# Shaping a minibinder against an immunity protein 52 domain

Let's begin with a tryptophan. It sits on a β-strand of our target, an immunity protein 52 domain-containing protein from Archangiaceae, in a site of strands, loops and a helical stretch. Facing it is a 64-residue minibinder. Every structure and outcome you meet here is computed, with no affinity measurement behind it.

The target: MPATRENQIGMIVYAPALAGDDGRTLAVVHAMERAHPGLRIGLMISDEGKLIPLPDRDAFVARESSRGEMPPLRSTDDNFRVSVTGWGKPAGISPGGRAQFEFHVALPLSAAGSAAAAALLEAVAEDARAFWGHATPFSAGVDIARQTKNRPDGLEPPPRGLPVIKSPVAMRSPEIPHRLGWLNYWSDAAARAIGFPDPARDAELVSRSRRTATGGWVVMLTDAPLDLDNPAHLDALKRAYERFPEIGGRSTP

The starting binder: SIVELIYLVFDEDEMDDDVVDALDEIEKAGGDLSKVDPEILKKLQKKAKYKVYIFVILKKSLNS

This is the structural model for those sequences.
Amino acid sequence: MPATRENQIGMIVYAPALAGDDGRTLAVVHAMERAHPGLRIGLMISDEGKLIPLPDRDAFVARESSRGEMPPLRSTDDNFRVSVTGWGKPAGISPGGRAQFEFHVALPLSAAGSAAAAALLEAVAEDARAFWGHATPFSAGVDIARQTKNRPDGLEPPPRGLPVIKSPVAMRSPEIPHRLGWLNYWSDAAARAIGFPDPARDAELVSRSRRTATGGWVVMLTDAPLDLDNPAHLDALKRAYERFPEIGGRSTP
Amino acid sequence: SIVELIYLVFDEDEMDDDVVDALDEIEKAGGDLSKVDPEILKKLQKKAKYKVYIFVILKKSLNS
Repeated sequence: MPATRENQIGMIVYAPALAGDDGRTLAVVHAMERAHPGLRIGLMISDEGKLIPLPDRDAFVARESSRGEMPPLRSTDDNFRVSVTGWGKPAGISPGGRAQFEFHVALPLSAAGSAAAAALLEAVAEDARAFWGHATPFSAGVDIARQTKNRPDGLEPPPRGLPVIKSPVAMRSPEIPHRLGWLNYWSDAAARAIGFPDPARDAELVSRSRRTATGGWVVMLTDAPLDLDNPAHLDALKRAYERFPEIGGRSTP
Repeated sequence: SIVELIYLVFDEDEMDDDVVDALDEIEKAGGDLSKVDPEILKKLQKKAKYKVYIFVILKKSLNS
């Protein structure tokens, strides 16, 4: 089944810039395979879009990491298509002027993919040492992208009544989550930066969340993949933005 | 596929109308970039300059 906007979940975690040979890209690949039994990230996607078997996957990933790179990798199972890549972002376009490395994952918007998404987000974020991250159906991601203040039209409010958020470069710190998704990873530092959890305010959200080994959180905003055409989902997203004014830089001018 | 790669690398932070239009055209073409208007691909390439893997693909397509 061909990849479309409607049949994929996108996942991104935002992590510190790669430092020499720190091993995180390979660690992330291993973590993904541990988090989902049967998953094997054994292919590369070539610049022509073709699937190329990797003769020694671990050596390939480590070699590319020594050059600061993580070429697009893909699961060997064509019936459960999981892909992962990453790249560095320079300080000049990054929150707080701090260079980052982003890990990007795509997986199916299916029963199997939806069931795997939280464990995969946790695995990727923890081994990446991410500040924060999210996993969201790509179809919802288009409207979410239009929340950013630097939209070309400038005059129109974000769709669906969603709040305006700052562009990434305008965020004061990489530890503050920039946006909300269906599934959210917040490192311990990110959770503290936004005041999560507050026992008086967050009992329901905590009941749909779990702590990670490093003291972070995986937070499920809606009990099914986020669908902005579902009024309950849209309301949940809006209430979460109201609860966490720090997200998207909305608590400061 | 090319479509898989494109959705893997583009995130919501960089979506504007030009990017959305380009993604729609590439999806309609089934990932065959030779069937997409080169001006659309050039606009996408400008947005992709820090996404090294898709930038190379777009550059090769525009040069062929």

Our tryptophan is target W87. The binder lays its first helix along the neighbouring strands, with L8 against target P72, S83 to T85, H104 and V105. The following loop runs past target R179, and the fourth helix approaches target D47 and P72. Each mutant is made from the current lead and compared with it.

## I2H

When I2H is introduced, the predicted complex is weaker. The isoleucine, in the first helix, rests against target E48 and G49; with histidine, no reliable pose emerges. Perhaps a polar ring fits there less well than a branched aliphatic chain. We keep the starting design.

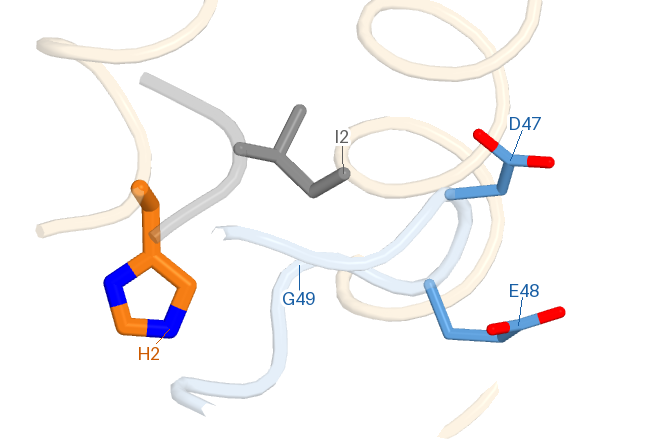
I2H beside target D47, E48 and G49, with the old side chain gray, the new one orange and target residues blue. These views use one predicted model apiece and draw its polar contacts as dashes; the text follows the consensus of the predictions, so the two can differ.

## E12P

Here is the call for E12P: predicted binding is up. This loop glutamate forms a salt bridge with target R179. Proline gives that up, but still touches target A145 and R179 and adds I12. Nearby, binder F10 gains a backbone hydrogen bond to target H104 and contacts with F138 and G141. Proline restricts the backbone, so it may hold the loop in a useful shape. This becomes the current lead.

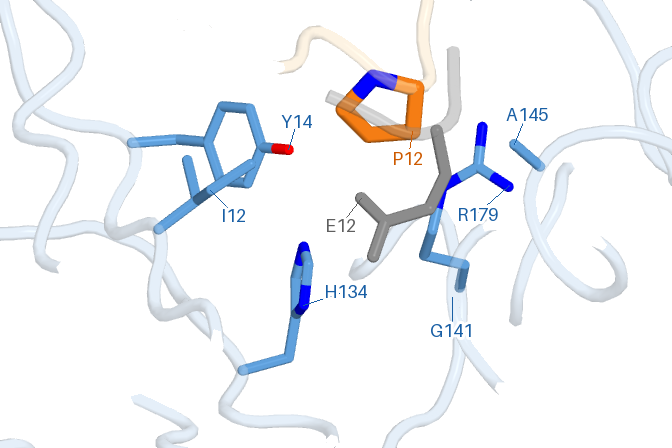
E12P with target I12, Y14, H134, G141, A145 and R179.

## V3T, Y7H and V9Q

The V3T, Y7H, V9Q form is predicted to grip the target less tightly. All three lie in the first helix. Threonine only grazes target A3, histidine keeps target F138 but loses tyrosine's hold on R5, and glutamine stays against W87. Binder L8 also loses its backbone hydrogen bond to target H104. We cannot single out a culprit, and we keep none of them.

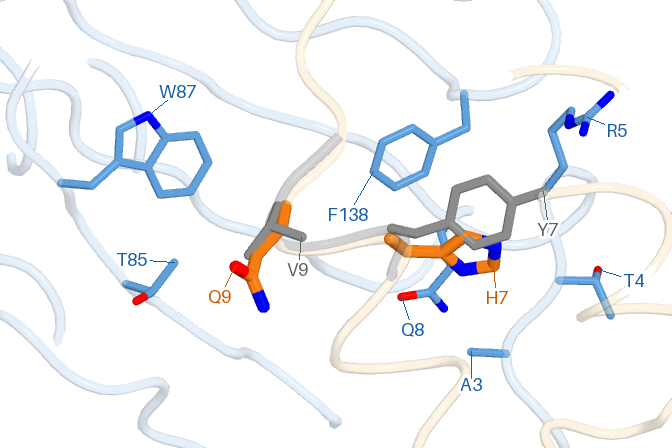
Y7H and V9Q with target A3, T4, R5, Q8, T85, W87 and F138.

## D13E

The D13E variant is modelled as binding less tightly than the current lead. The loop aspartate pairs with target K89 and R179. Glutamate, one carbon longer, keeps R179 but trades K89 for hydrogen bonds to K149 and H178. Binder F10 loses target H104 and F138, so the extra reach may disturb this version of the loop. Aspartate stays.

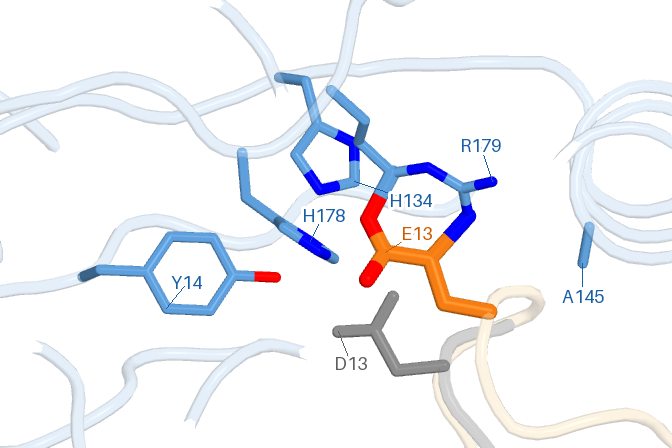
D13E with target Y14, H134, A145, H178 and R179, the old binder overlaid on the new pose.

## V3F

With V3F, the computed complex is weaker. Phenylalanine meets only target A3, just as valine does, while binder I2 loses target G49 and binder Y7 loses its hydrogen bond to target R5. The bulky ring may nudge the helix without finding more to cover. The lead stands.

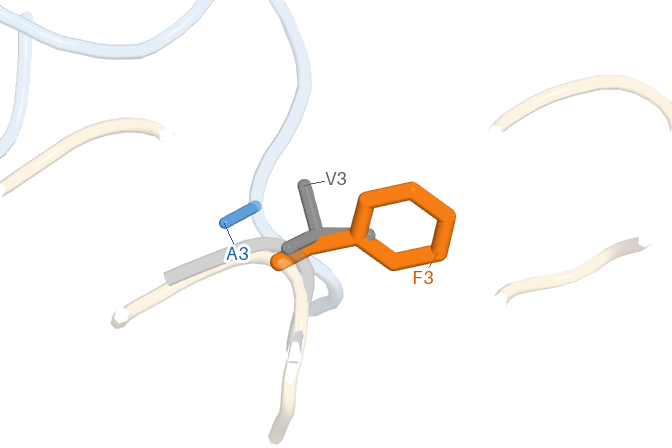
V3F beside target A3.

## E4I

For E4I, the call is that predicted binding is sharply down. This first-helix glutamate forms a salt bridge with target R74, which isoleucine cannot do, and the mutant has no dependable pose. The charge pair probably helps register the helix on the target. We keep glutamate.

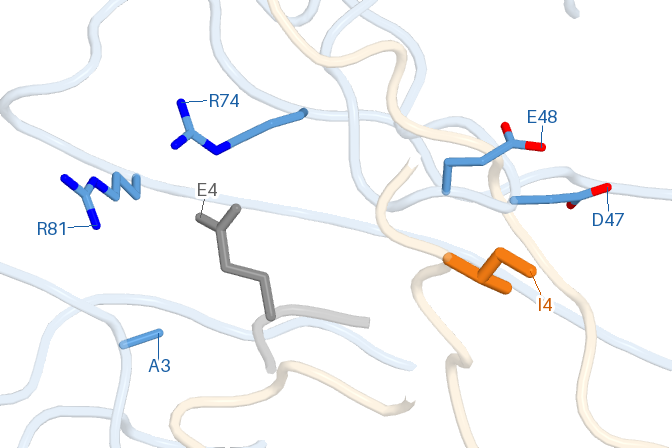
E4I overlaid on the earlier pose, with target A3, D47, E48, R74 and R81.

## Y53G

The Y53G form is expected to grip about as tightly as the current lead. You might find that surprising: this fourth-helix tyrosine lies against target P71 and P72, and glycine makes no lasting contact. Binder L5 gains target D47, but other contacts go, so the contacts don't explain the tie. Tyrosine stays.

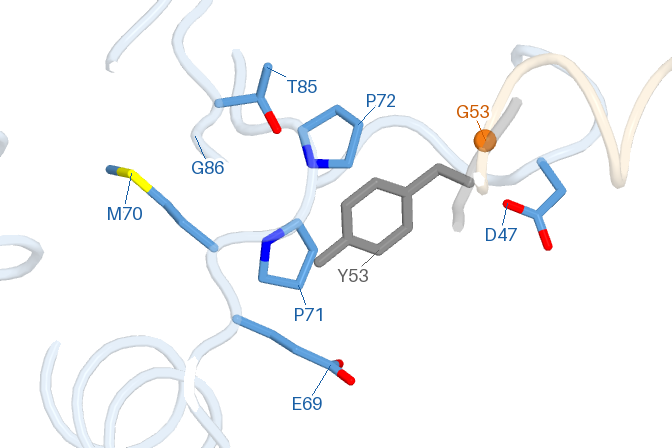
Y53G with target D47, E69, M70, P71, P72, T85 and G86.

## D11N

In the prediction, the D11N variant binds about as tightly as the current lead. The loop aspartate pairs with target K89 but sits near the like charge of E102. Neutral asparagine sheds both interactions, touching target I12 and hydrogen bonding to the M11 backbone. The pose shifts, bringing binder P12 onto target G10, T136 and F138. Gains and losses may cancel, and the lead is unchanged.

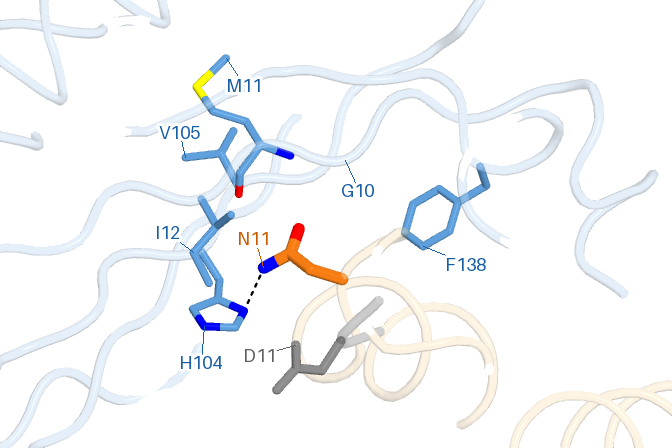
D11N with target G10, M11, I12, H104, V105 and F138, the old binder overlaid on the new pose.

## F10M

When F10M goes in, the modelled complex is weaker. The loop phenylalanine covers target F138, G141 and V142, and its backbone bonds to H104. Methionine loses all that, merely brushing target W87 and H104. In this pose, a flat ring seems to suit the nonpolar patch better than a flexible chain. We keep F10.

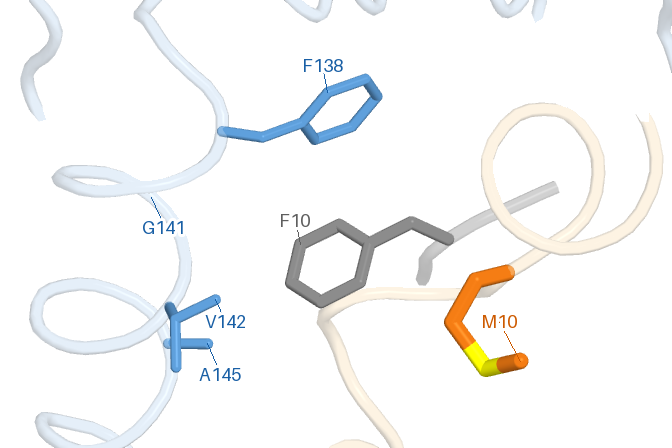
F10M with target F138, G141, V142 and A145.

## V56S

The call for V56S is that computed binding is up. Both valine and serine, here in the fourth helix, hardly reach target D47, so the local contact offers no explanation. Elsewhere, binder F10 gains target A145, binder K49 gains W87 and binder Y53 gains D47, while binder Y50 leaves P90 and I93. The benefit may be indirect. This is now the current lead.

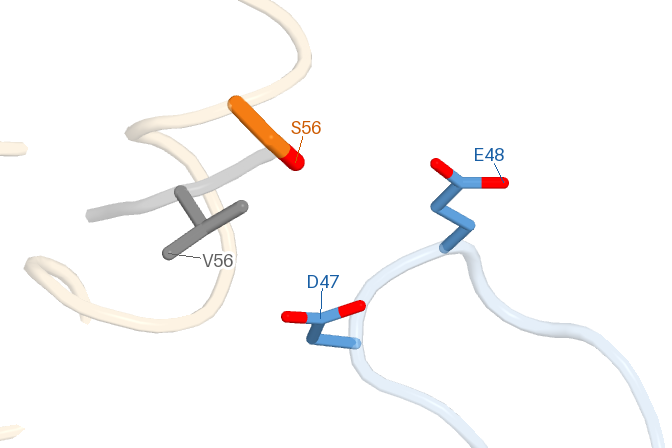
V56S with target D47 and E48, the old binder overlaid on the new pose.

## D13E with S56 in place

The D13E form of this lead is predicted to grip far less tightly. Glutamate again keeps the salt bridge to target R179 and loses the one to K89. The pose shifts, and binder F10 again loses target H104 and F138. The longer side chain appears to fit poorly in this loop arrangement, so we leave it out.

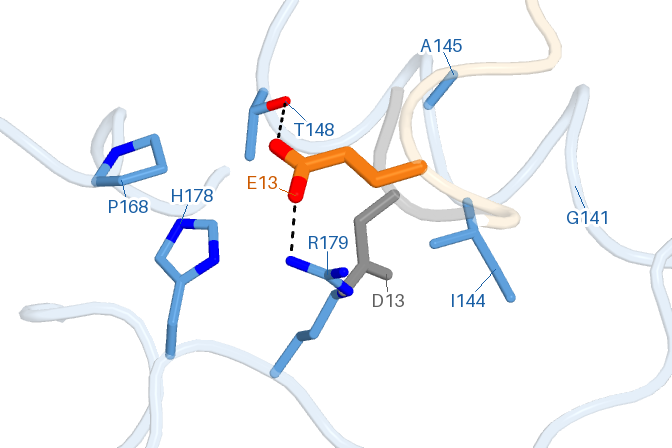
D13E with target G141, I144, A145, T148, P168, H178 and R179, the old binder overlaid on the new pose.

## V52P

The V52P variant is expected to bind less tightly than the current lead. Valine scarcely meets target D47, and proline has no persistent contact. Binder K49 and D11 lose target W87, although binder K51 gains it. Proline lacks a backbone NH and may reshape the fourth helix. Valine stays.

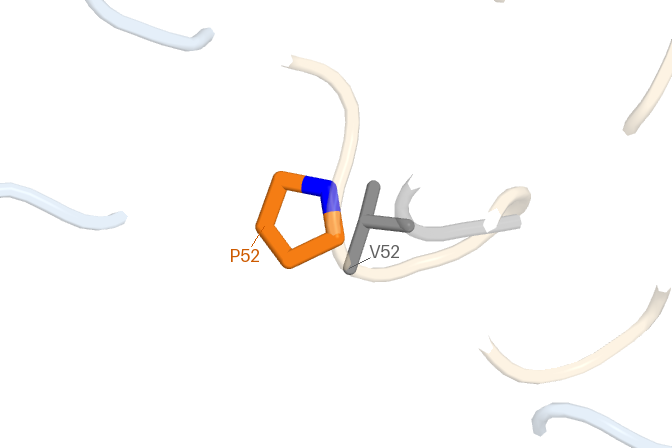
V52P, the old binder overlaid on the new pose, with no target residue close enough to draw.

## D11G

Introduce D11G, and the predicted complex is tighter. Glycine gives up aspartate's contacts with target W87 and K89, escapes the repulsion from E102, and only skims I12, H104 and F138. The pose shifts: binder Y7 gains target A3 and T4, while binder F10 loses H104 and F138. Asparagine also removed the charge and only tied, so glycine's small size or backbone freedom probably matters. We carry it forward.

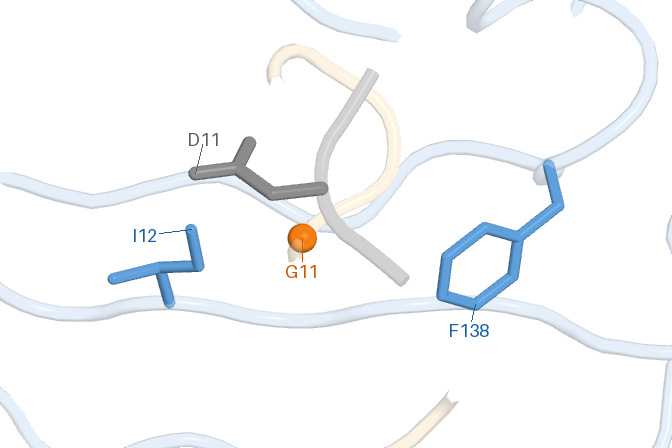
D11G with target I12 and F138, the old binder overlaid on the new pose.

## S1A, P12E and I57R

Here is the call for S1A, P12E and I57R together: modelled binding is far down. At the binder's tip, alanine touches target G49 without serine's backbone hydrogen bond. Glutamate keeps proline's partners, target G10, T136 and F138, and bonds to H134. Arginine, in the fourth helix, adds bonds to the target's S46 and D47 backbone. Yet binder Y53 loses target W87 and its bond to M70. Losing proline's rigidity would fit the E12P result, but no substitution is isolated here. The lead stands.

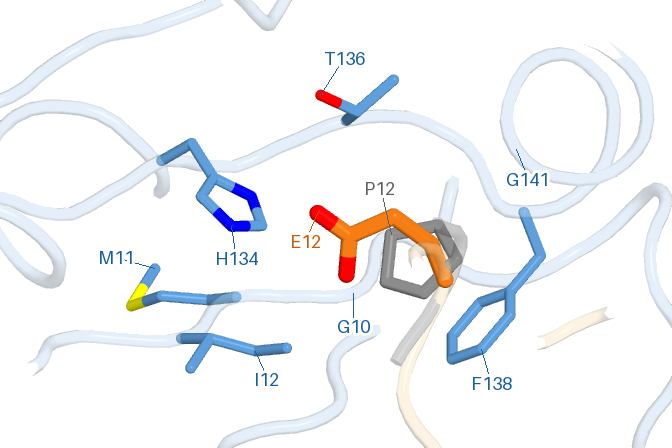
P12E with target G10, M11, I12, H134, T136, F138 and G141.

## V9S, D13E and K59Q

The V9S, D13E, K59Q form is computed to grip more tightly. Serine retreats from valine's contacts with target W87 and H104, and position 59 makes no stable contact either way. Glutamate replaces the salt bridge to target R179 with hydrogen bonds to Y14 and H134, lying against I144 and R179. Why might it fit now? Binder G11 has changed the pose, and aspartate has already left target K89. Still, either companion substitution could be responsible. All three enter the current lead.

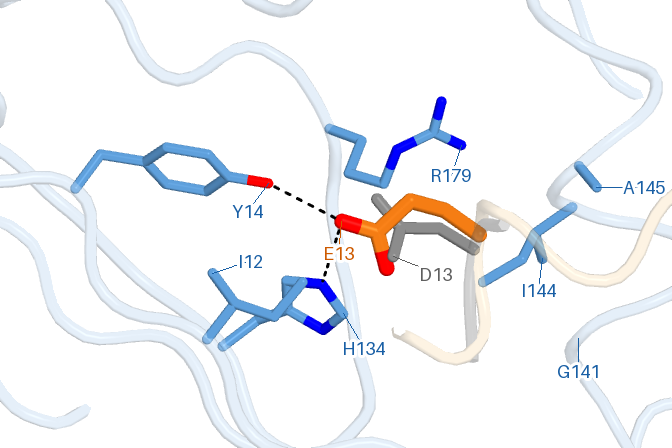
D13E with target I12, Y14, H134, G141, I144, A145 and R179.

## M15L, Y50L and I57H

The M15L, Y50L, I57H variant is predicted to bind far less tightly than the current lead. Leucine 15 retains methionine's contacts with target F138 and V142, and histidine 57 adds a bond to the target's D47 backbone. Loop residue 50 changes most: tyrosine spans target W87, K89, P90 and I93 and hydrogen bonds to E102, whereas leucine keeps only P90 and I93. That loss is a suspect, though untested alone. We keep none of the three.

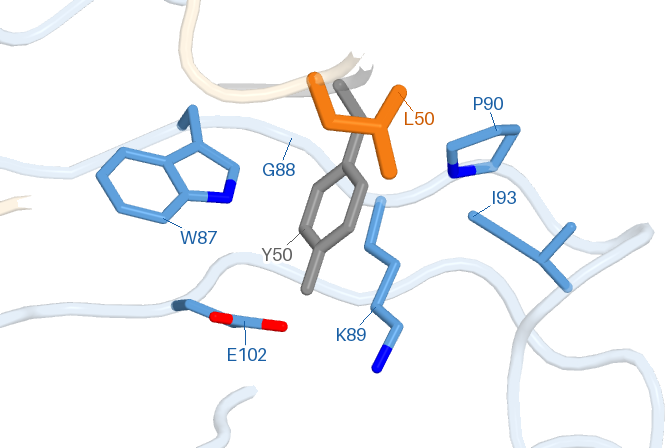
Y50L with target W87, G88, K89, P90, I93 and E102.

## What this target asks of a binder

Our best design carries V9S, D11G, E12P, D13E, V56S and K59Q. It is predicted to bind far better than the start, with a confidently modelled interface.

Its sequence: SIVELIYLSFGPEEMDDDVVDALDEIEKAGGDLSKVDPEILKKLQKKAKYKVYIFSILQKSLNS

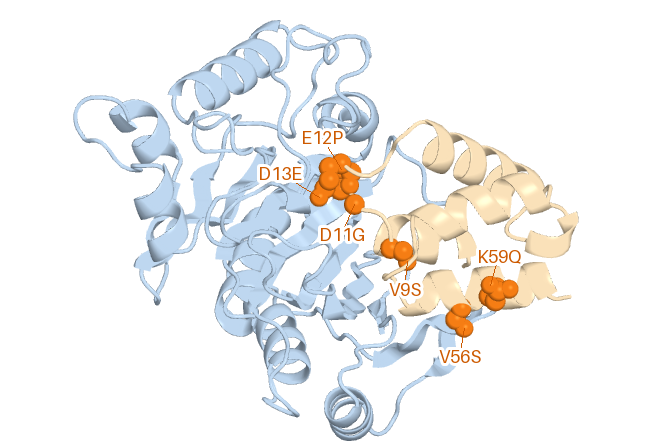
The whole final complex, target pale blue and binder pale orange, with side chains that differ from the start as orange spheres.

So what do the predictions favor? In the binder's first helix, they favor aliphatic I2 against target E48 and G49, modest bulk at position 3, and acidic E4 opposite target R74. Binder L8 lies on the strands and Y7 reaches target R5 and F138, though neither is tested alone.

In the loop, they favor F10, a glycine at 11 and a proline at 12, which settles against target G10, H134, T136 and F138. Binder E13 can then bond to target Y14 and H134, but that substitution loses out on its own in earlier leads. Further along, they favor serine at 56 and tentatively a tyrosine at 50, spanning our tryptophan and target E102. Binder Y53 looks replaceable in the one pose tested.

Avoid histidine at 2, phenylalanine at 3, a hydrophobic replacement for E4, methionine at 10 and proline at 52. And judge each side chain in its current pose, because added hydrogen bonds alone do not promise tighter predicted binding.